Nanobody variants against a bacterial ArsR family transcriptional regulator

Target sequence: MSPRKFFHPDVSELTLHRILFALSDPTRLAVVLDLLKDGERASGDLLAESVPRSTMTHHLKILREAGVTRTRPEGMRCLISLRREDVDARFPGLLDAIMAHGGAEASAP

Starting nanobody, numbered sequentially along the chain: EVQLVESGGGLVQPGGSLRLSCAASGFTSSIIVMGWFRQAPGQEREFVALILLAFGTGDYSDSARGRFTISRDNAKNTVYLQMNSLKPEDTGVYFCAAIAFSRGPIPRLILYWGQGTQVTVSS

The two are predicted to dock like this:
């Protein structure tokens, strides 16, 4: 029916402060950690038990427009992946640092 | 205990230069990003510059680009802001900022602030 087009900034348009803002929310950080482990995921499967669908759509828009993720329409669903190569090219070490610290164990303060 | 200690502020004439330093200590996880924000009296704190510590890639506000340079010394957990061609509108308190992961079961990026150092550009 209507074409689904999603805005994705060019690699040259990525800025560190916009990416960090996109990651400042715990839900968006959790999405990015999920995608670092599992690659491409359907949007309906991301944190599905924890986050309402309309809320997730909002978070995915923020991540996409900051250039952290890519949305690929597939039939009636959308597939979400990290723009890993692009973020690594512009900000080497950023995603690695996020992955290394994202598996927090039980309890601290 | 987490601490960010700024130094290097002062009074300079328009066109002059200052170099700010910020030393980080007490962090239990790696700091990802450090940088500088500033606040003039009666105004909101505004972004000046950030640096990704892993590779030293910097990001600047429009007002800072071309005049200010952020750099790091990872061995000392210290960042520097070289400020050249200073103008009266650069006057304000400059706060060091650091971004690191929280500890705990839910990971978060936490923004930490220093106490600030005064920069005054006036004849």
């Amino acid at each position: 029916m209507s074409p689904r087009k999603f805005f994705h900034p060019d690699v040259s348009e990525l800025t560190l402060h916009r990416i960090l803002f996109a990651l400042s929310d715990p839900t968006r950080l959790a999405v990015v950690l999920d995608l670092l482990k599992d690659g491409e995921r359907a949007s309906g499967d991301l944190l599905a038990e924890s986050v309402p669908r309309s809320t997730m759509t909002h978070h995915l828009k923020i991540l996409r427009e900051a250039g952290v993720t890519r949305t690929r329409p597939e039939g009636m669903r959308c597939l979400i992946s990290l723009r890993r190569e692009d973020v690594d090219a512009r900000f080497p070490g950023l995603l690695d640092a996020i992955m290394a610290h994202g598996g927090a164990e039980a309890s601290a303060p | 205990e987490v601490q960010l200690v700024e130094s290097g502020g002062g009074l300079v004439q328009p066109g002059g230069s200052l170099r700010l330093s910020c030393a980080a200590s007490g962090f239990t996880s790696s700091i990802i990003v450090m940088g500088w924000f500033r606040q003039a009296p009666g105004q909101e704190r505004e972004f000046v510059a950030l640096i990704l510590l892993a590779f030293g890639t910097g990001d600047y506000s429009d007002s800072a680009r071309g005049r200010f340079t952020i750099s790091r010394d990872n061995a000392k957990n210290t960042v520097y802001l070289q400020m050249n061609s200073l103008k009266p509108e650069d006057t304000g308190v400059y706060f060091c900022a650091a971004i690191a992961f929280s500890r705990g079961p839910i990971p978060r990026l936490i923004l930490y602030w220093g106490q600030g150092t005064q920069v005054t550009v006036s004849s």

Every structure and binding outcome described here is a computational prediction, not a measurement.

1. The predicted affinity conferred by F55W about equals that of the starting sequence. Binder F55, in CDR2, rests on target P92. Tryptophan keeps that contact, reaches target G93 and hydrogen-bonds to the P92 backbone, yet the larger ring brings no evident benefit on this loop. The start remains the parent sequence.

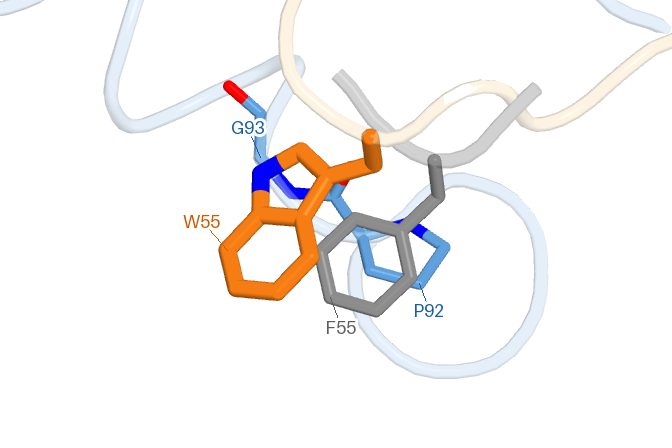
F55W beside target P92 and G93, with the old side chain gray, the new one orange and target residues blue. These views use one predicted model apiece and draw its polar contacts as dashes; the text counts only contacts that most of the models share.

2. When S30N+T57V is modeled, the complex is greatly stabilized. In CDR1, position 30 only grazes target H101 before and after. In CDR2, valine replaces threonine's hydroxyl with a methyl, and its contact moves from target F91 to P92. A nonpolar side chain may suit that loop better, but neither mutation is tested alone. Both enter the parent sequence.

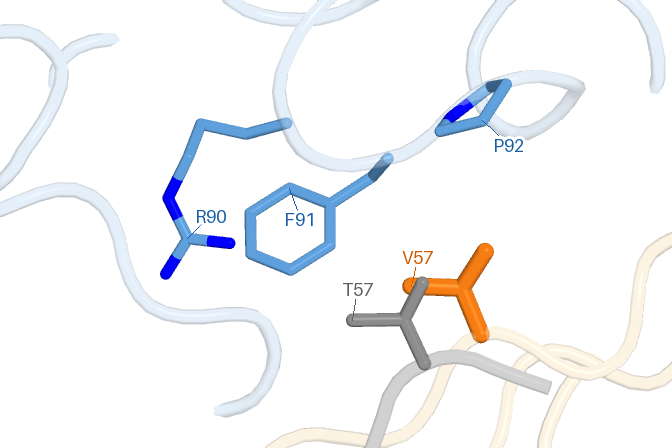
T57V with target R90, F91 and P92.

3. Against the parent sequence, V33A likely ties on predicted binding. Binder V33, in CDR1, touches target L16 and L20, whereas alanine scarcely reaches L20. Binder L52 picks up contact with L16, which may compensate for the smaller side chain. The parent keeps valine.

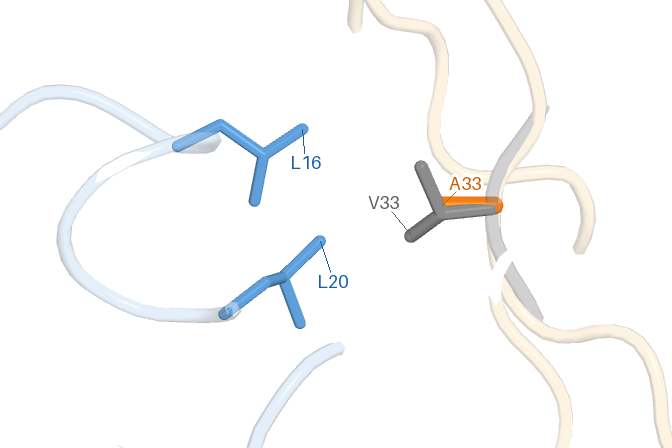
V33A with target L16 and L20.

4. With L52W+P107M in the binder, predicted affinity falls sharply. In CDR2, L52 lies against target F91, G93 and L94; tryptophan gives up F91 and hydrogen-bonds to the P92 backbone. In CDR3, methionine adds target L29 and H101 to proline's contact with G102. Meanwhile binder L50 loses target L16 and binder F101 loses target L29, so the added bulk may displace useful packing.

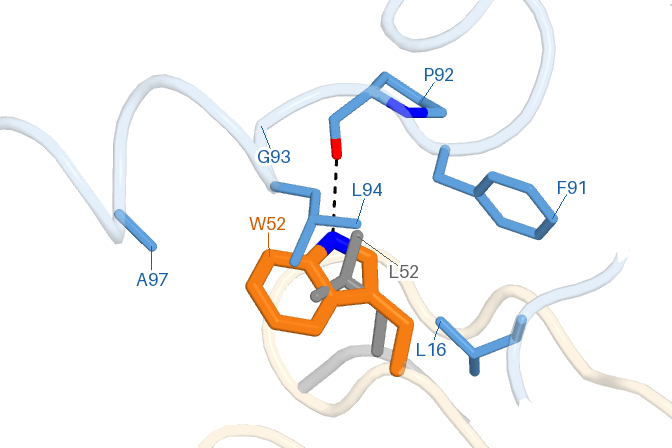
L52W with target L16, F91, P92, G93, L94 and A97.

5. Per the model, I32L+I51F probably lowers affinity a great deal. In CDR1, leucine firms up a marginal contact with target L94. In CDR2, I51 skims target L16, while phenylalanine finds no lasting partner. Binder V33 and F101 lose target L16 and L29, respectively, suggesting an indirect disturbance of the binding loops.

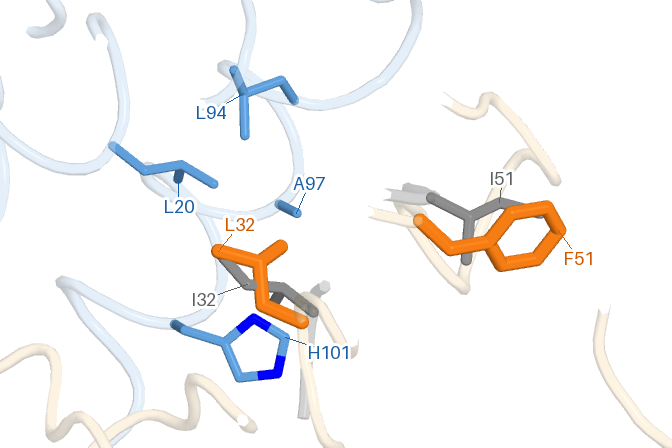
I32L+I51F with target L20, L94, A97 and H101.

6. It seems that L50Y, placed in the parent sequence, is highly unfavorable to predicted binding. Binder L50, in CDR2, sits against the helical target residues L16 and H17. With tyrosine, no reliable binding arrangement emerges. The site plausibly cannot accommodate a larger side chain with a polar tip.

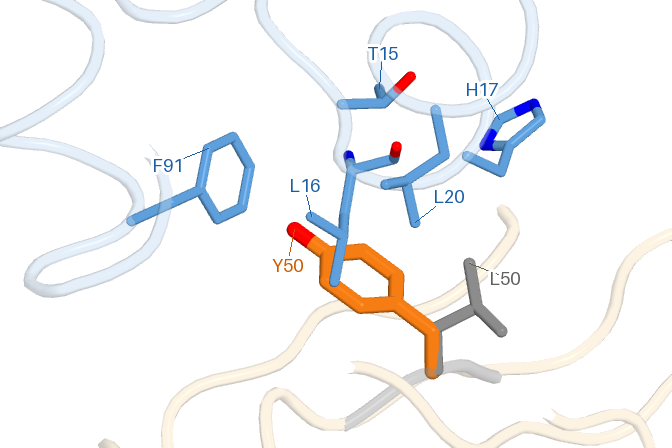
L50Y overlaid on the parent's pose, with target T15, L16, H17, L20 and F91.

7. The computed affinity with I32R trails far behind that of the parent sequence. Isoleucine lightly brushes target L94, A97 and H101, and arginine settles on A97. CDR3 gains some contacts, but binder V33 loses target L16 and binder F101 loses target L29 and G102. As in trial 5, a residue with little direct contact may be supporting its neighbors.

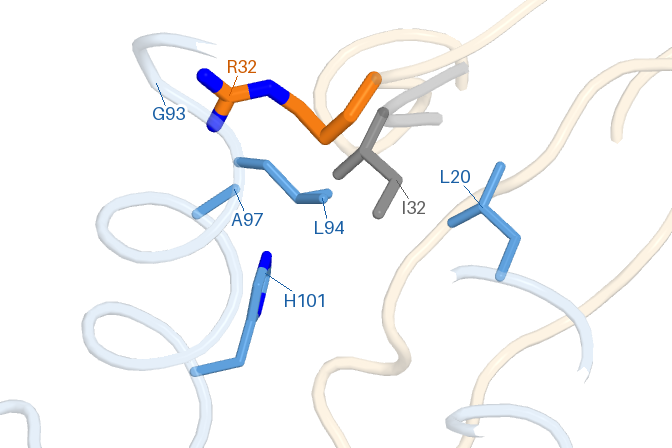
I32R with target L20, G93, L94, A97 and H101.

8. When P107S+L109F is modeled, the complex is destabilized. In CDR3, serine gives up proline's contact with target G102, while phenylalanine extends beyond target L23 to L29 and I98. The binder shifts, perhaps to fit the ring. Its D59 gains hydrogen bonds to target H17, but its L50 and I99 come away from target L16 and L20, respectively.

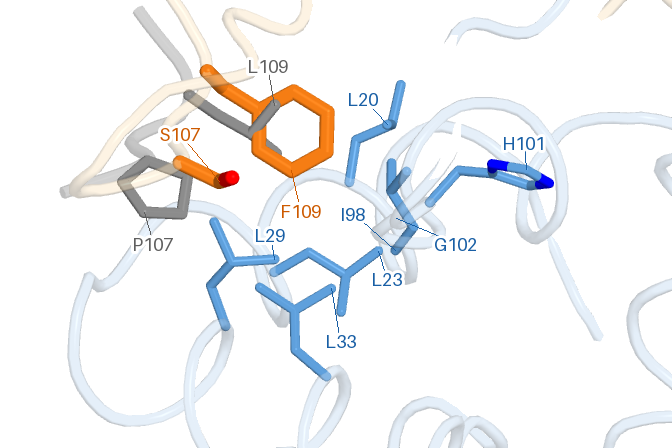
P107S+L109F with target L20, L23, L29, L33, I98, H101 and G102.

9. Against the parent sequence, N30S+L52I likely loses on predicted binding. Serine hydrogen-bonds to target H101, which asparagine hardly reaches. Isoleucine keeps target F91 and L94 and trades G93 for L16. Elsewhere, binder V33, D59 and F101 lose target L16, T15 and L29, respectively. Those losses may outweigh the new bond, though the responsible mutation is unclear.

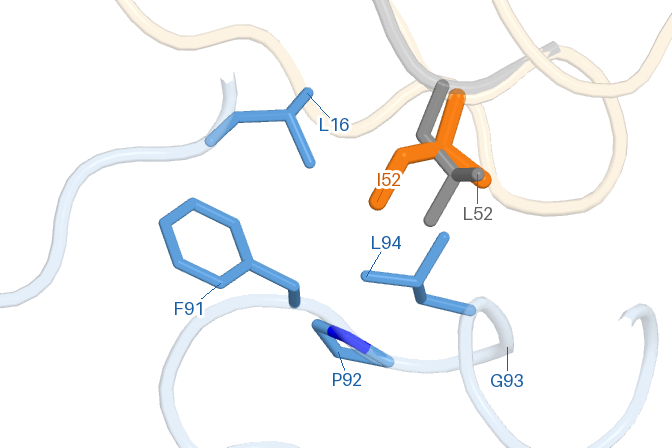
L52I with target L16, F91, P92, G93 and L94.

10. Putting F55I+D59Y into the binder makes predicted affinity fall steeply, leaving no dependable model of the complex. In the parent, F55 covers target P92 and G93. Binder D59, also in CDR2, forms a salt bridge with target R90 and a hydrogen bond to the target L16 backbone. Tyrosine removes that charge and adds bulk, a plausible cause that cannot be separated from F55I.

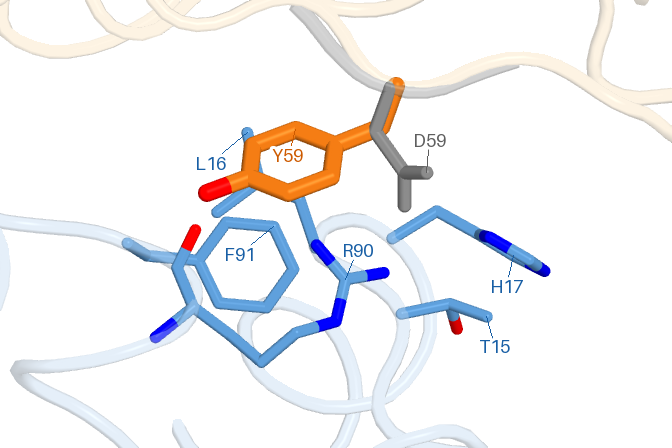
D59Y overlaid on the parent's pose, with target T15, L16, H17, R90 and F91.

11. Per the model, S29M+L50R probably lowers affinity severely, and the binder cannot be placed with confidence. Binder S29, in CDR1, is only marginally in contact with target H101. Arginine at 50 would put a long, charged chain where leucine meets target L16 and H17. Together with L50Y, this suggests a need for a compact nonpolar residue, although S29M may contribute.

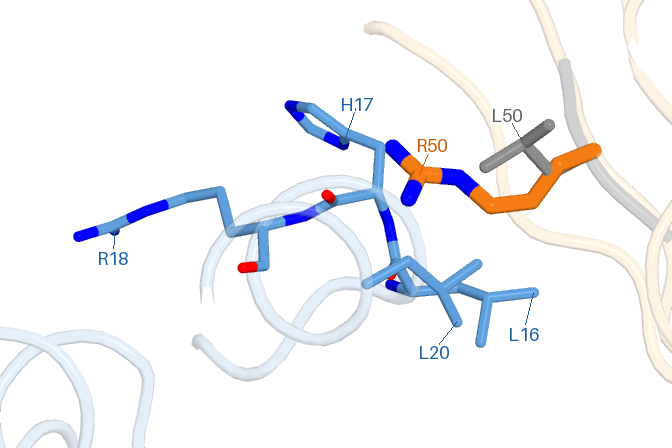
L50R overlaid on the parent's pose, with target L16, H17, R18 and L20.

12. In the parent sequence, I99T+R108G appears unfavorable to modeled binding. Both positions are in CDR3. Threonine still meets target L20 but offers it less nonpolar surface. Glycine loses arginine's packing against target P26 and may loosen the loop, and binder F101 loses target G102. Either mutation could account for the decline.

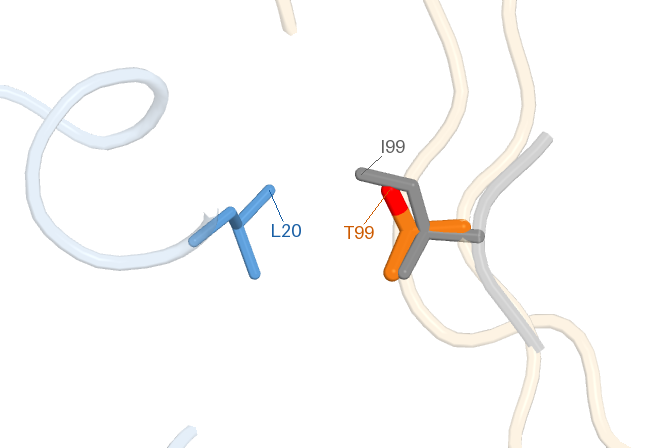
I99T with target L20.

13. The affinity predicted for P107Q+L109W falls far short of the parent's. Glutamine stays on target G102 and adds a hydrogen bond to its backbone. Tryptophan keeps target L23 and spreads onto L20, S24 and I98. These contacts do not explain the result, though losing proline's rigidity could carry a cost.

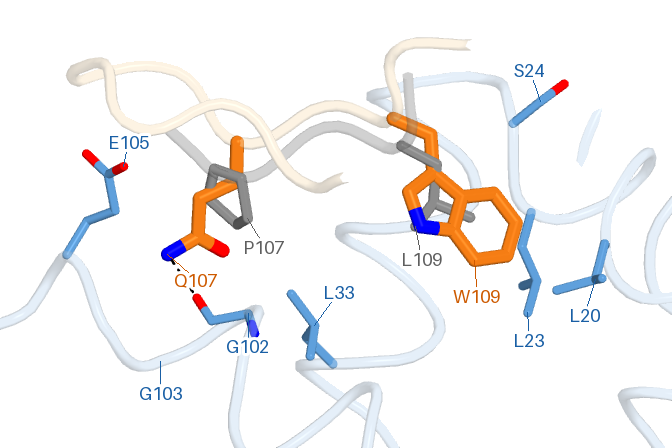
P107Q+L109W with target L20, L23, S24, L33, G102, G103 and E105.

14. When F55S is modeled, the complex is stabilized. Serine gives up the ring's contact with target G93 but stays against P92 and hydrogen-bonds to its backbone. Tryptophan makes such a bond without benefit in trial 1, so the advantage may lie in forming it with a small polar side chain. F55S joins the parent sequence.

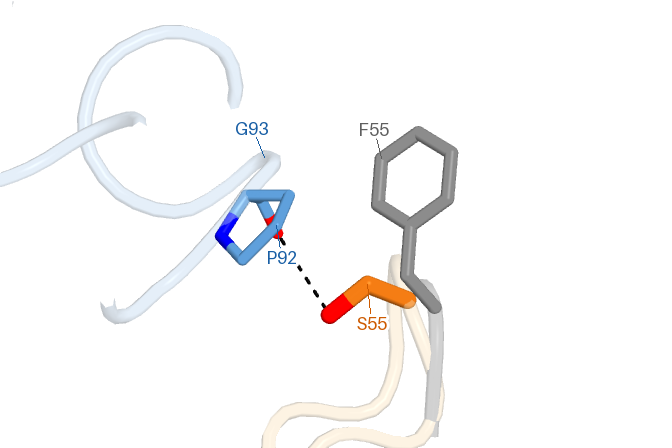
F55S with target P92 and G93.

15. Against this parent, L52D+F101S likely loses heavily on predicted binding, and no trustworthy pose is found. Aspartate would bring a charge to target F91 and L94, where leucine packs. Serine removes the CDR3 ring that spans target L29, I98 and H101. Each mutation plausibly deprives a hydrophobic patch of its partner.

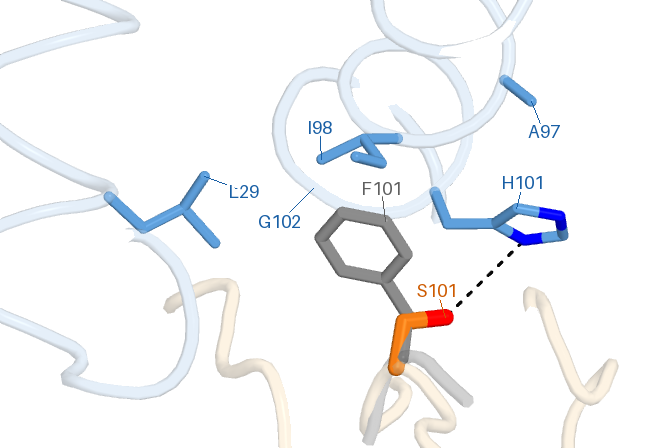
F101S with target L29, A97, I98, H101 and G102.

16. With P105H+L109H in the binder, expected affinity falls. In CDR3, P105 has no stable target contact, and histidine there only grazes target E105. At 109, histidine meets target S24 instead of L23, and binder V57 and R108 lose target P92 and P26, respectively. Exchanging a leucine pairing for a more polar contact may be part of the cost.

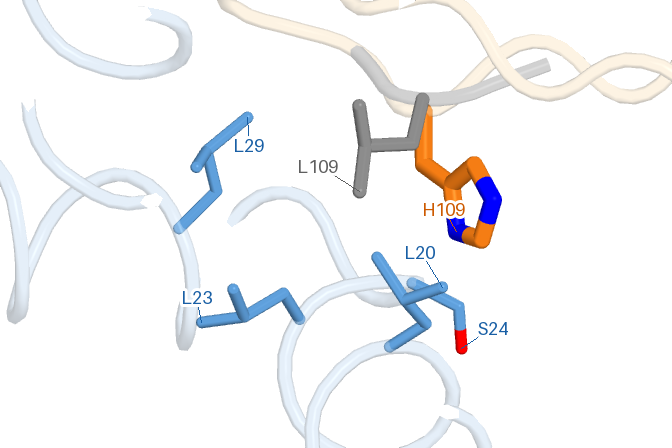
L109H with target L20, L23, S24 and L29.

17. Per the model, L52I+L111R probably boosts affinity. Isoleucine keeps target F91 and L94 and adds L16, while CDR3 position 111 makes no persistent target contact before or after. Binder F37 gains target H17 and binder L109 gains target L29, though some other contacts lapse. L52I also appears in the losing pair of trial 9, so the gain may depend on L111R or on having N30 and S55 present. Both mutations are kept.

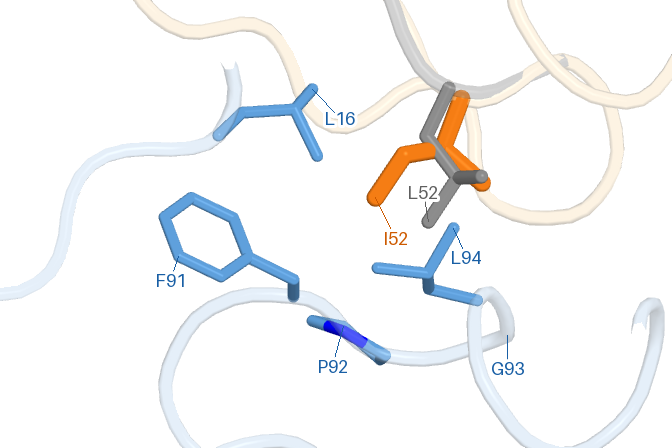
L52I with target L16, F91, P92, G93 and L94.

The best design overall carries S30N+L52I+F55S+T57V+L111R. Its interface is modeled with confidence, and it is predicted to bind far better than the start.

Final sequence: EVQLVESGGGLVQPGGSLRLSCAASGFTSNIIVMGWFRQAPGQEREFVALIILASGVGDYSDSARGRFTISRDNAKNTVYLQMNSLKPEDTGVYFCAAIAFSRGPIPRLIRYWGQGTQVTVSS

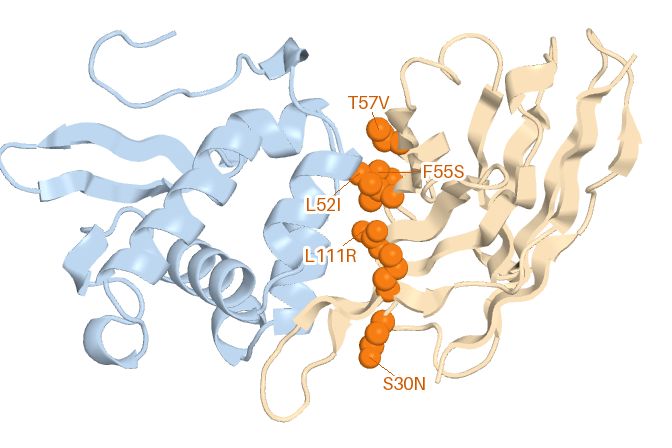
The final complex, with the target pale blue, the binder pale orange and side chains that differ from the start as orange spheres.

The predictions favor a binder that covers this target's hydrophobic surface with mostly medium-sized nonpolar side chains. Binder L50 meets target L16 and H17, with framework F37 and F47 also against H17. Binder I52 links target L16, F91 and L94, and binder V33 and I99 cover target L20. In CDR3, the favored residues are an aromatic F101 against target L29 and H101, and L109 against target L23 and L29.

Around that core, the models prefer a small hydrogen-bonding residue at binder position 55, facing the target P92 backbone. They favor binder N30 and V57 as a pair, and retaining I32, P107, R108 and the D59 that bonds to the target L16 backbone. They disfavor tyrosine at binder position 50 and arginine at 32, as well as combinations that put bulky or polar residues at 50, 52 or 109, or polar ones at 99 or 101. Extra contacts and hydrogen bonds do not by themselves improve predicted binding, particularly when neighboring residues lose their packing.